# Mutating a minibinder against a Deefgea HPF/RaiA protein

The target is an HPF/RaiA family ribosome-associated protein from Deefgea: MRPLILTHKLSIDDTMHSYILHRLRLALDRTLSRIGAITVRLSDENGPKGGDDKSVQVKLILPGHESVIVHERGSDLRAVVDKAIHRAAQTLQRLNAKRQKITRSVASRKLLATEMQYAEEANHMLATPA

The starting minibinder is: DDYLYSFNLVPPKQKRPDGDEVLVLLVDKNDKPLGWQWMPIKHARAFSSDDFEFVKERTDKNGNRVWVFRYKVD

A model of the two together, with the target as the first chain:
């Protein structure tokens, strides 16, 4: 399976991309067959100098079940990525043990607003063949 | 690694020369944008799968050739 890595207001190089994939494999290795898709969203939330301005969301799509969605913020992108992946794996383990639902975070609404901000360009690409 | 592509929500602002790359736009199943990425044509041709559906070819406002794919996962 190929995880999707989505970015906004920051760029990642091949080293960071490979790191994210490696950490996902390590954290989710035994449960990969139960995961339909993985999405990782990374953004830089233009904070004041040196604040907690990096944001990472990890979404695990589970066929037949509600998705696992985890959101982390911090100042160091690699640390935020590590924490988000770790929490997503822990949440999936709890689901596998007994629980069937995960409470979504408020961060999902910020991502939707961001998507609307850039939707104009995508809509031009989709609109014509209706 | 194989297929090391991230998709940037900010659309590209400039034209690249025509060549062996194409601009990929990825949308979700509700047609909301996930992001843009330049990709070699051979990788873009192999991008269709159970999870990704080629939708159409377009030209963006800068004149770039765009291949639109839909991410079909629930």
């Amino acid at each position: 399976m190929r995880p999707l890595i989505l970015t906004h207001k920051l760029s990642i190089d091949d080293t960071m991309h490979s790191y994210i994939l490696h950490r996902l494999r390590l954290a989710l290795d035994r449960t990969l067959s139960r995961i339909g898709a993985i999405t990782v969203r990374l953004s830089d939330e233009n904070g004041p100098k040196g604040g907690d301005d990096k944001s990472v969301q990890v979404k695990l799509i589970l066929p037949g079940h509600e998705s696992v969605i985890v959101h982390e913020r911090g100042s160091d992108l690699r640390a935020v990525v590590d924490k988000a992946i770790h929490r997503a794996a822990q949440t999936l383990q709890r689901l596998n043990a007994k629980r069937q639902k995960i409470t979504r975070s408020v961060a999902s609404r910020k991502l939707l607003a961001t998507e609307m901000q850039y939707a104009e360009e995508a809509n031009h690409m989709l609109a014509t063949p209706a | 690694d194989d297929y090391l592509y991230s998709f940037n929500l900010v659309p590209p602002k400039q034209k690249r020369p025509d060549g062996d790359e194409v601009l990929v736009l990825l949308v979700d199943k509700n047609d909301k944008p996930l992001g843009w990425q330049w990709m070699p044509i051979k990788h873009a041709r192999a991008f269709s799968s159970d999870d990704f559906e080629f939708v159409k070819e377009r030209t963006d406002k800068n004149g770039n050739r765009v291949w639109v794919f839909r991410y079909k996962v629930d």

All structures and outcomes here are computed predictions, not measurements, and real binding may differ.

## Along the target's first strand

Could L9E cost the binder some of its grip on the target? No, the predicted grip tightens, and this mutant becomes the working design, the base for further mutations. In a binder loop, leucine lies against target H8, T114 and Y118. Glutamate keeps the H8 contact and the backbone hydrogen bond to target T7, and adds a salt bridge with target R41. That charge pair probably helps, though the whole binder also shifts.

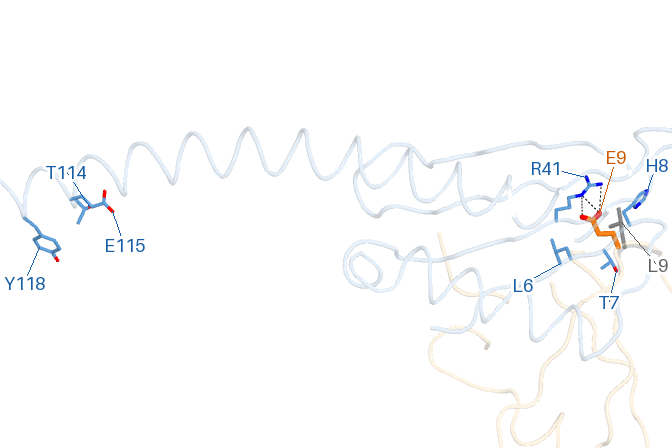
L9E, with the old side chain gray, the new one orange, and target residues including T7, H8 and R41 blue. Here and below, any dashes link polar atoms that lie close in one sampled model; the text goes by what most predictions agree on, which may be fewer bonds.

What effect does V10E/F52Y have on affinity? Predicted affinity increases, and both mutations are carried forward. Binder E10 rests against target H8, which valine only grazes, while Y52, on the binder's third strand, has less contact with target R2 than phenylalanine does. The contacts point toward E10, but neither mutation is tested alone.

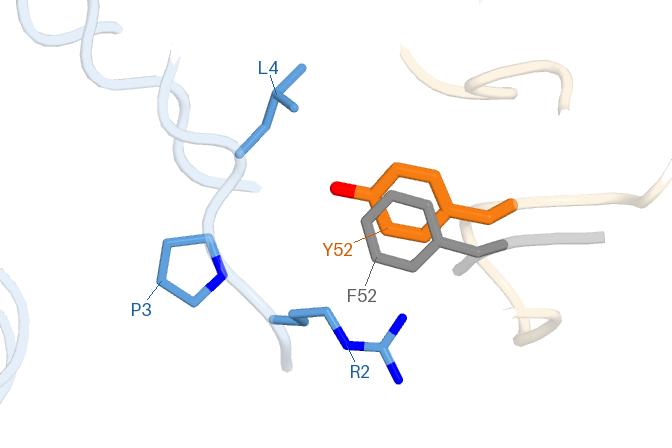
F52Y beside target R2, P3 and L4.

Would one expect the L26I/Y52F/D74Q mutant to bind less well than the working design? No, better binding is expected, and all three mutations are kept. I26, on the binder's first strand, closes in on target L4, and the restored F52 meets target R2 and L4. Terminal Q74 gains a backbone hydrogen bond with target G36. Binder L34 also reaches target L4, and binder D51 reaches target M1 and R2. Fuller burial of the target's leucine may contribute, though no single mutation can be credited.

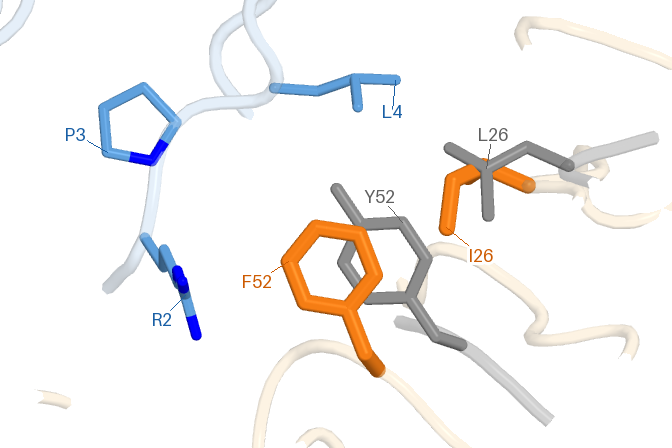
Y52F and L26I near target R2, P3 and L4.

## The target's helix and neighboring strands

Could binder L4F loosen the hold on the target? No, the modelled hold stays about the same, and the working design keeps leucine. This loop residue trades contact with H17 and S18 on the target's helix for H17 and L21, so either hydrophobic side chain seems to fit.

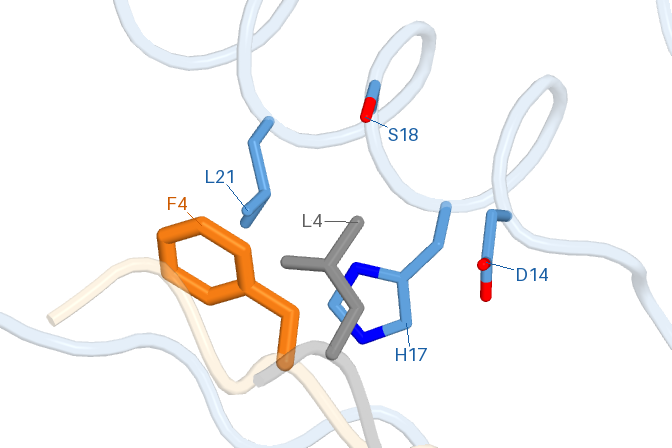
Binder L4F beside target D14, H17, S18 and L21.

How does Y71D/V73F affect affinity? Predicted affinity falls sharply, and the mutant is set aside. Y71, on the binder's fourth strand, normally hydrogen-bonds to the backbone of target R2, L4 and I38, while binder V73 sits against target G36 and I61. The mutant cannot be placed reliably, so the lost tyrosine and the added bulk at 73 are both only possible causes.

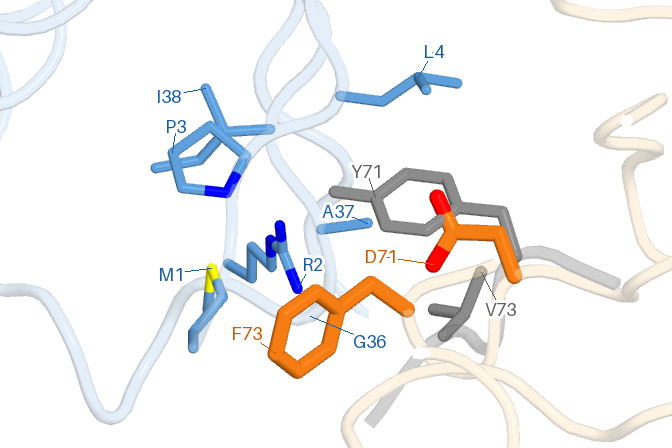
Y71D/V73F laid onto the working design's pose, near target R2, L4, G36 and I38.

Should E9F/V73K bind less well than the working design? Yes, much weaker binding is anticipated. F9 still touches target R41 but cannot pair with its charge. K73 loses valine's contact with target I61, and hydrogen bonds from binder Y71 to target L4 and binder Q74 to target G36 disappear. Either site could account for the drop.

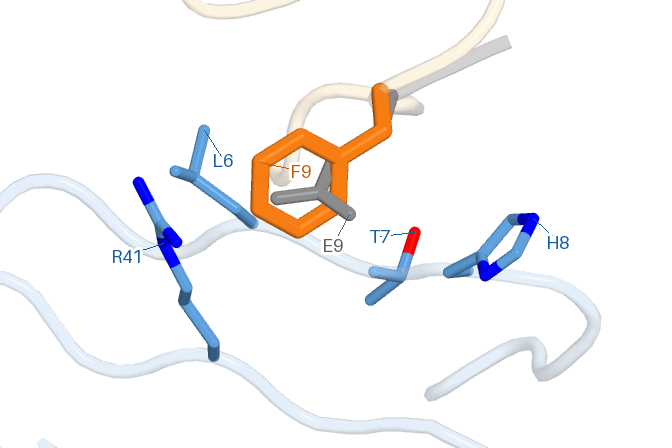
E9F among target L6, T7, H8 and R41.

## Around target R2, L4 and R41

Could F47L/Y71P cost the binder some grip? Yes, the computed grip loosens greatly. Binder loop position 47 only brushes target R2 with either side chain. Proline at 71 loses tyrosine's hydrogen bonds and most of its contact with target L4. Proline also suits strands poorly, making it the likelier cause.

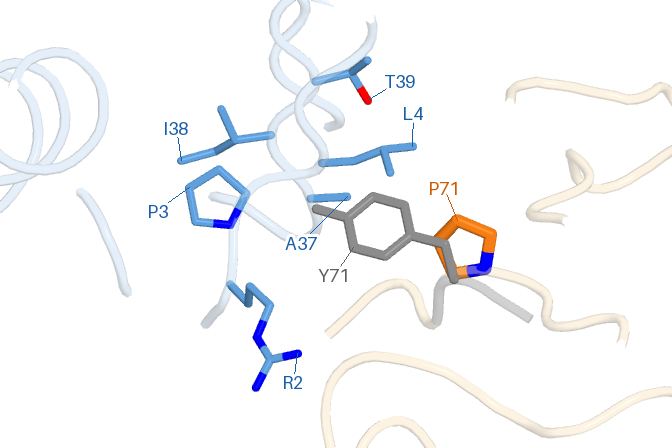
Y71P near target R2, L4, A37 and I38.

What does L34D do to affinity? Predicted affinity drops steeply, so leucine stays. From the binder's second strand, L34 presses against target L4. No dependable complex emerges with aspartate, plausibly because a charge is costly to bury beside a leucine.

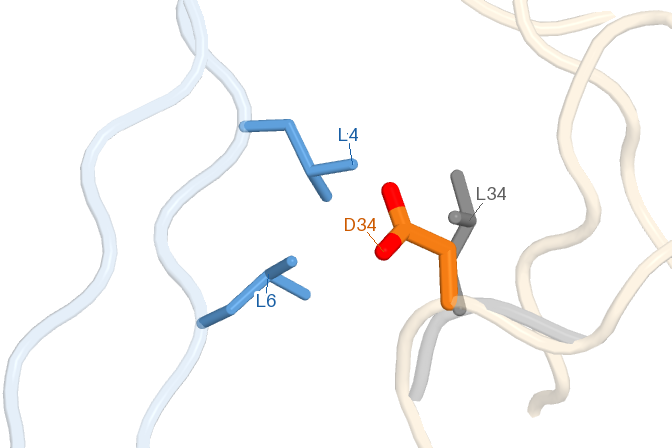
L34D laid onto the working design's pose, beside target L4 and L6.

Would one anticipate weaker binding from E9L/D51W? Yes, weaker binding is predicted, and neither mutation is kept. L9 retains the backbone bond to target T7 but gives up the salt bridge to R41. In another binder loop, W51 still covers target M1 and R2 but lacks aspartate's hydrogen bond to the R2 backbone. Nonpolar contact seems a poor substitute for these polar links.

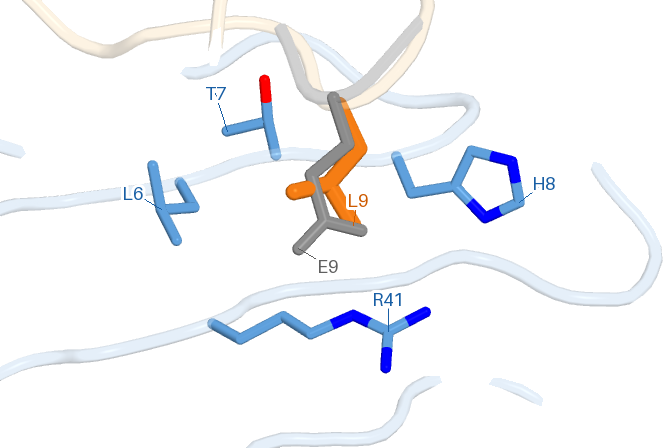
E9L beside target L6, T7, H8 and R41.

Might F52I weaken the binder's hold? Yes, the predicted hold is far looser. Isoleucine still meets target R2 but no longer reaches target L4, while binder D51 slips off target M1 and R2, and binder Y71 off target A37. Being hydrophobic is apparently not enough here, and the ring's reach may matter.

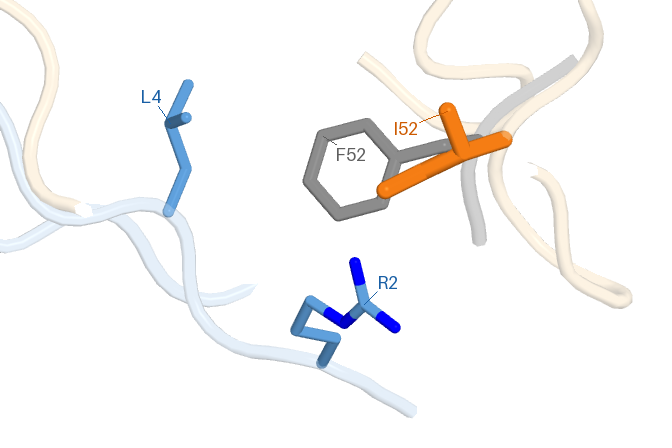
F52I next to target R2 and L4.

## The strand edge at target I5 and T7

How does affinity respond to F7N? Computed affinity decreases greatly. F7 belongs to the binder loop that pairs, backbone to backbone, with target I5 and T7, and its ring lies on target L4. Asparagine could in principle make the same backbone bonds, yet the mutant finds no convincing placement, suggesting that the ring holds this pairing in place.

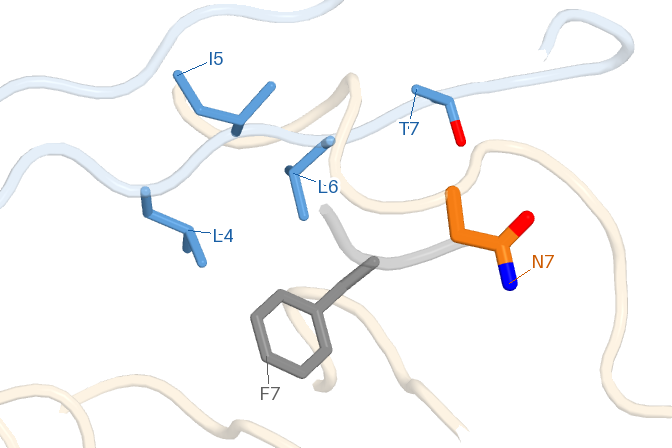
F7N laid onto the working design's pose, along target L4 to T7.

Is F7H/E9Y likely to bind less well than the working design? Yes, far poorer binding is expected. Histidine offers target L4 a smaller, more polar ring, and tyrosine offers target R41 no negative charge. Both may hurt, but the mutant's position is too uncertain to read contacts from.

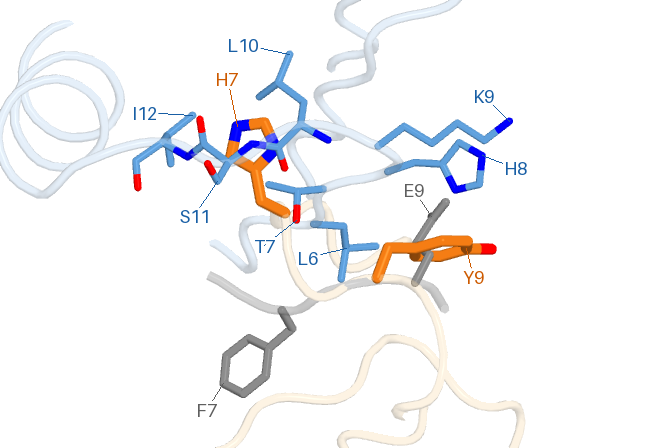
F7H/E9Y laid onto the working design's pose, along target L6 to I12.

Could S6P/F7Q/V73S cost the binder its grip? Yes, the modelled grip loosens severely, leaving no trustworthy arrangement. In the working design, S6 touches target I5 and I12, F7 touches target L4, and V73 touches target G36 and I61. Since F7N alone is so damaging, losing the ring might be enough, but the three effects cannot be separated.

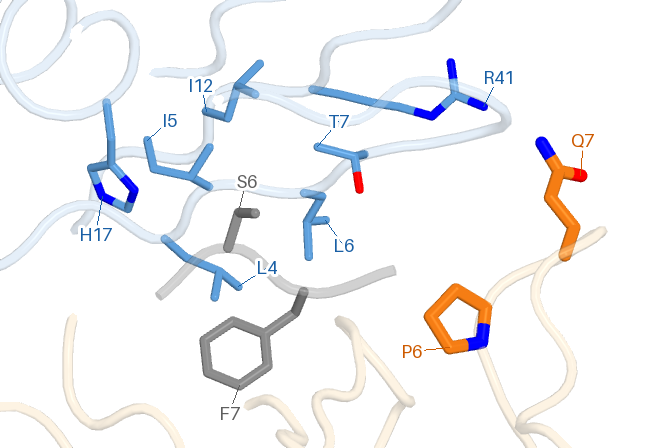
F7Q and S6P laid onto the working design's pose, near target L4, I5, T7 and I12.

## The N-terminal segments of both chains

What is the effect of F52D on affinity? Predicted affinity decreases sharply. Aspartate forms a salt bridge with target R2 but abandons target L4. As with isoleucine, the missing ring seems to be the problem, and a new charge pair does not make up for it.

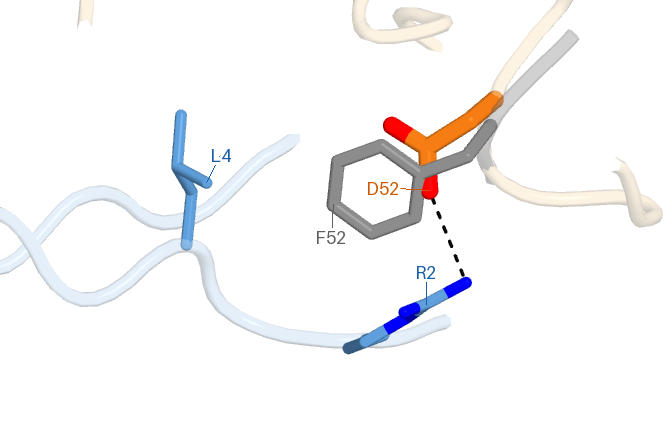
F52D next to target R2 and L4.

Would one expect D1E to bind less well than the working design? No, comparable binding is expected, and D1 stays. Neither acidic residue makes lasting contact with the target from the tip of the binder chain.

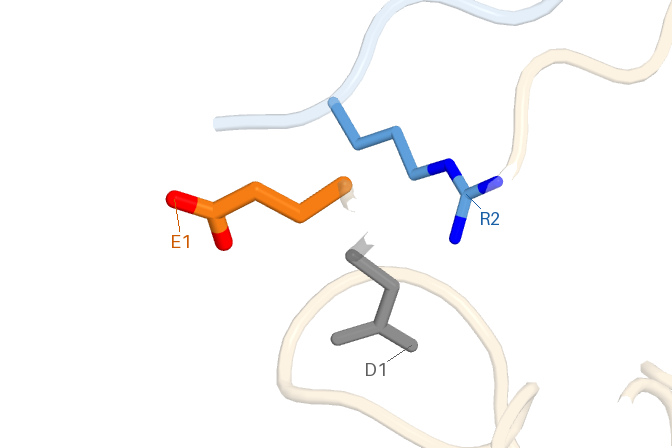
D1E shown with target R2.

Might D1E/S6P loosen the grip? Yes, the predicted grip is much weaker, and no reliable complex results. Because D1E alone changes little, S6P is the probable cause. Serine nestles against target I5 and I12, and proline may constrain the binder's backbone just before F7 pairs with the target strand.

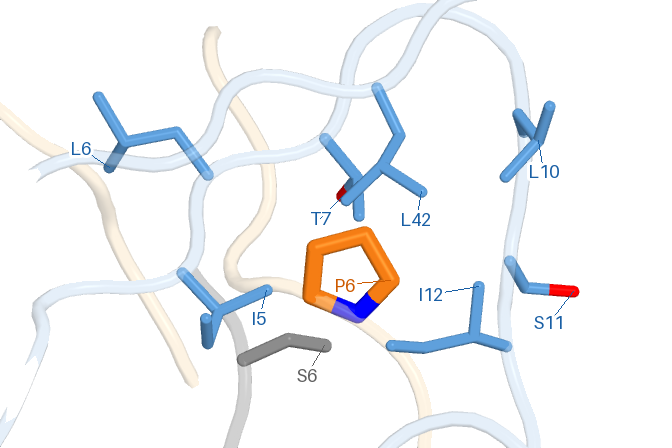
S6P laid onto the working design's pose, near target I5, T7 and I12.

How does D1E/L4D/E10R change the binder's affinity? Computed affinity falls a long way. Binder L4 ordinarily leans on target H17 and S18, and binder E10 on target H8. Charging the first or reversing the charge of the second could be responsible, but without a credible placement the contacts cannot say which.

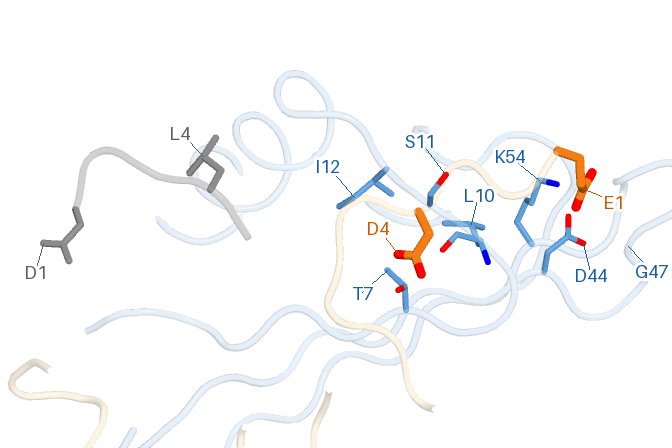
Binder L4D and D1E laid onto the working design's pose, with target residues including T7, L10, S11 and I12.

Should weaker binding be anticipated for S6I/E9Q? Yes, predicted binding is far weaker. Isoleucine may crowd the space serine occupies beside target I5 and I12, while glutamine keeps glutamate's shape but not the charge that suits target R41. Both ideas are tentative, as the mutant has no well-defined bound position.

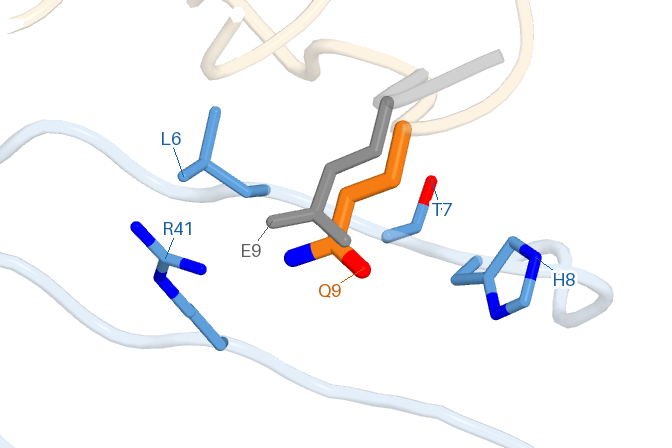
E9Q with target L6, T7, H8 and R41.

Could Y3E/E9F cost the binder some of its hold? Yes, the modelled hold loosens, and the working design stands. Binder loop position 3 loses its backbone hydrogen bond to target R2, and F9 keeps the bond to target T7 but loses the R41 salt bridge. A new hydrogen bond from binder E10 to target H8 apparently does not compensate.

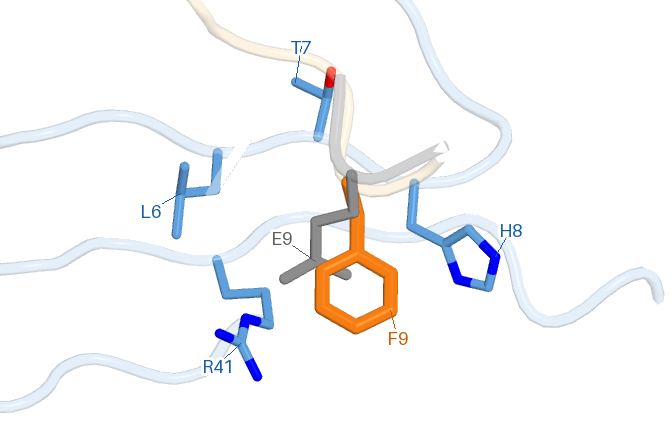
E9F beside target L6, T7, H8 and R41.

## The whole interface

The best design overall carries L9E/V10E/L26I/D74Q and is predicted to bind far better than the start, with a confidently modelled interface. Its sequence is: DDYLYSFNEEPPKQKRPDGDEVLVLIVDKNDKPLGWQWMPIKHARAFSSDDFEFVKERTDKNGNRVWVFRYKVQ

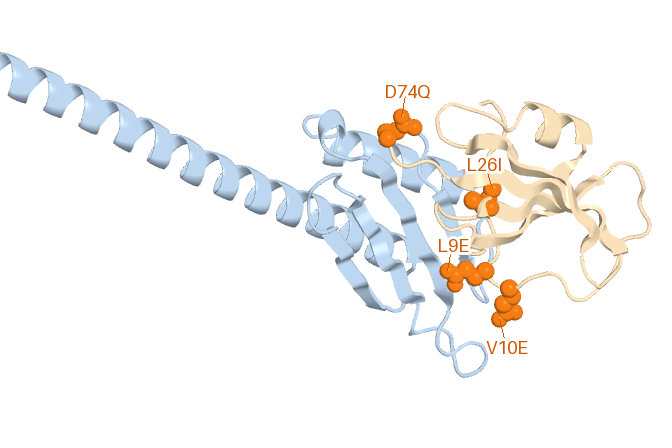
The final complex, with the target pale blue, the binder pale orange, and side chains that differ from the start as orange spheres.

What does this target want from a binder? The predictions favor a hydrophobic cluster around target L4, built from binder F7, I26, L34, F52 and Y71. Single mutations give the clearest support for phenylalanine at 7, leucine at 34 and an aromatic ring at 52. They also favor a binder loop that pairs with the backbone of target I5 and T7, with a small serine at 6 and a glutamate at 9 facing target R41.

Binder E10, I26, D51, Y71, V73 and Q74 belong to the favored interface too, though their evidence comes from combined mutations. Binder position 4 accepts leucine or phenylalanine, and position 1 either acidic residue. The predictions argue against small polar or charged side chains in the hydrophobic cluster, proline at 6 or 71, and giving up the negative charge at 9.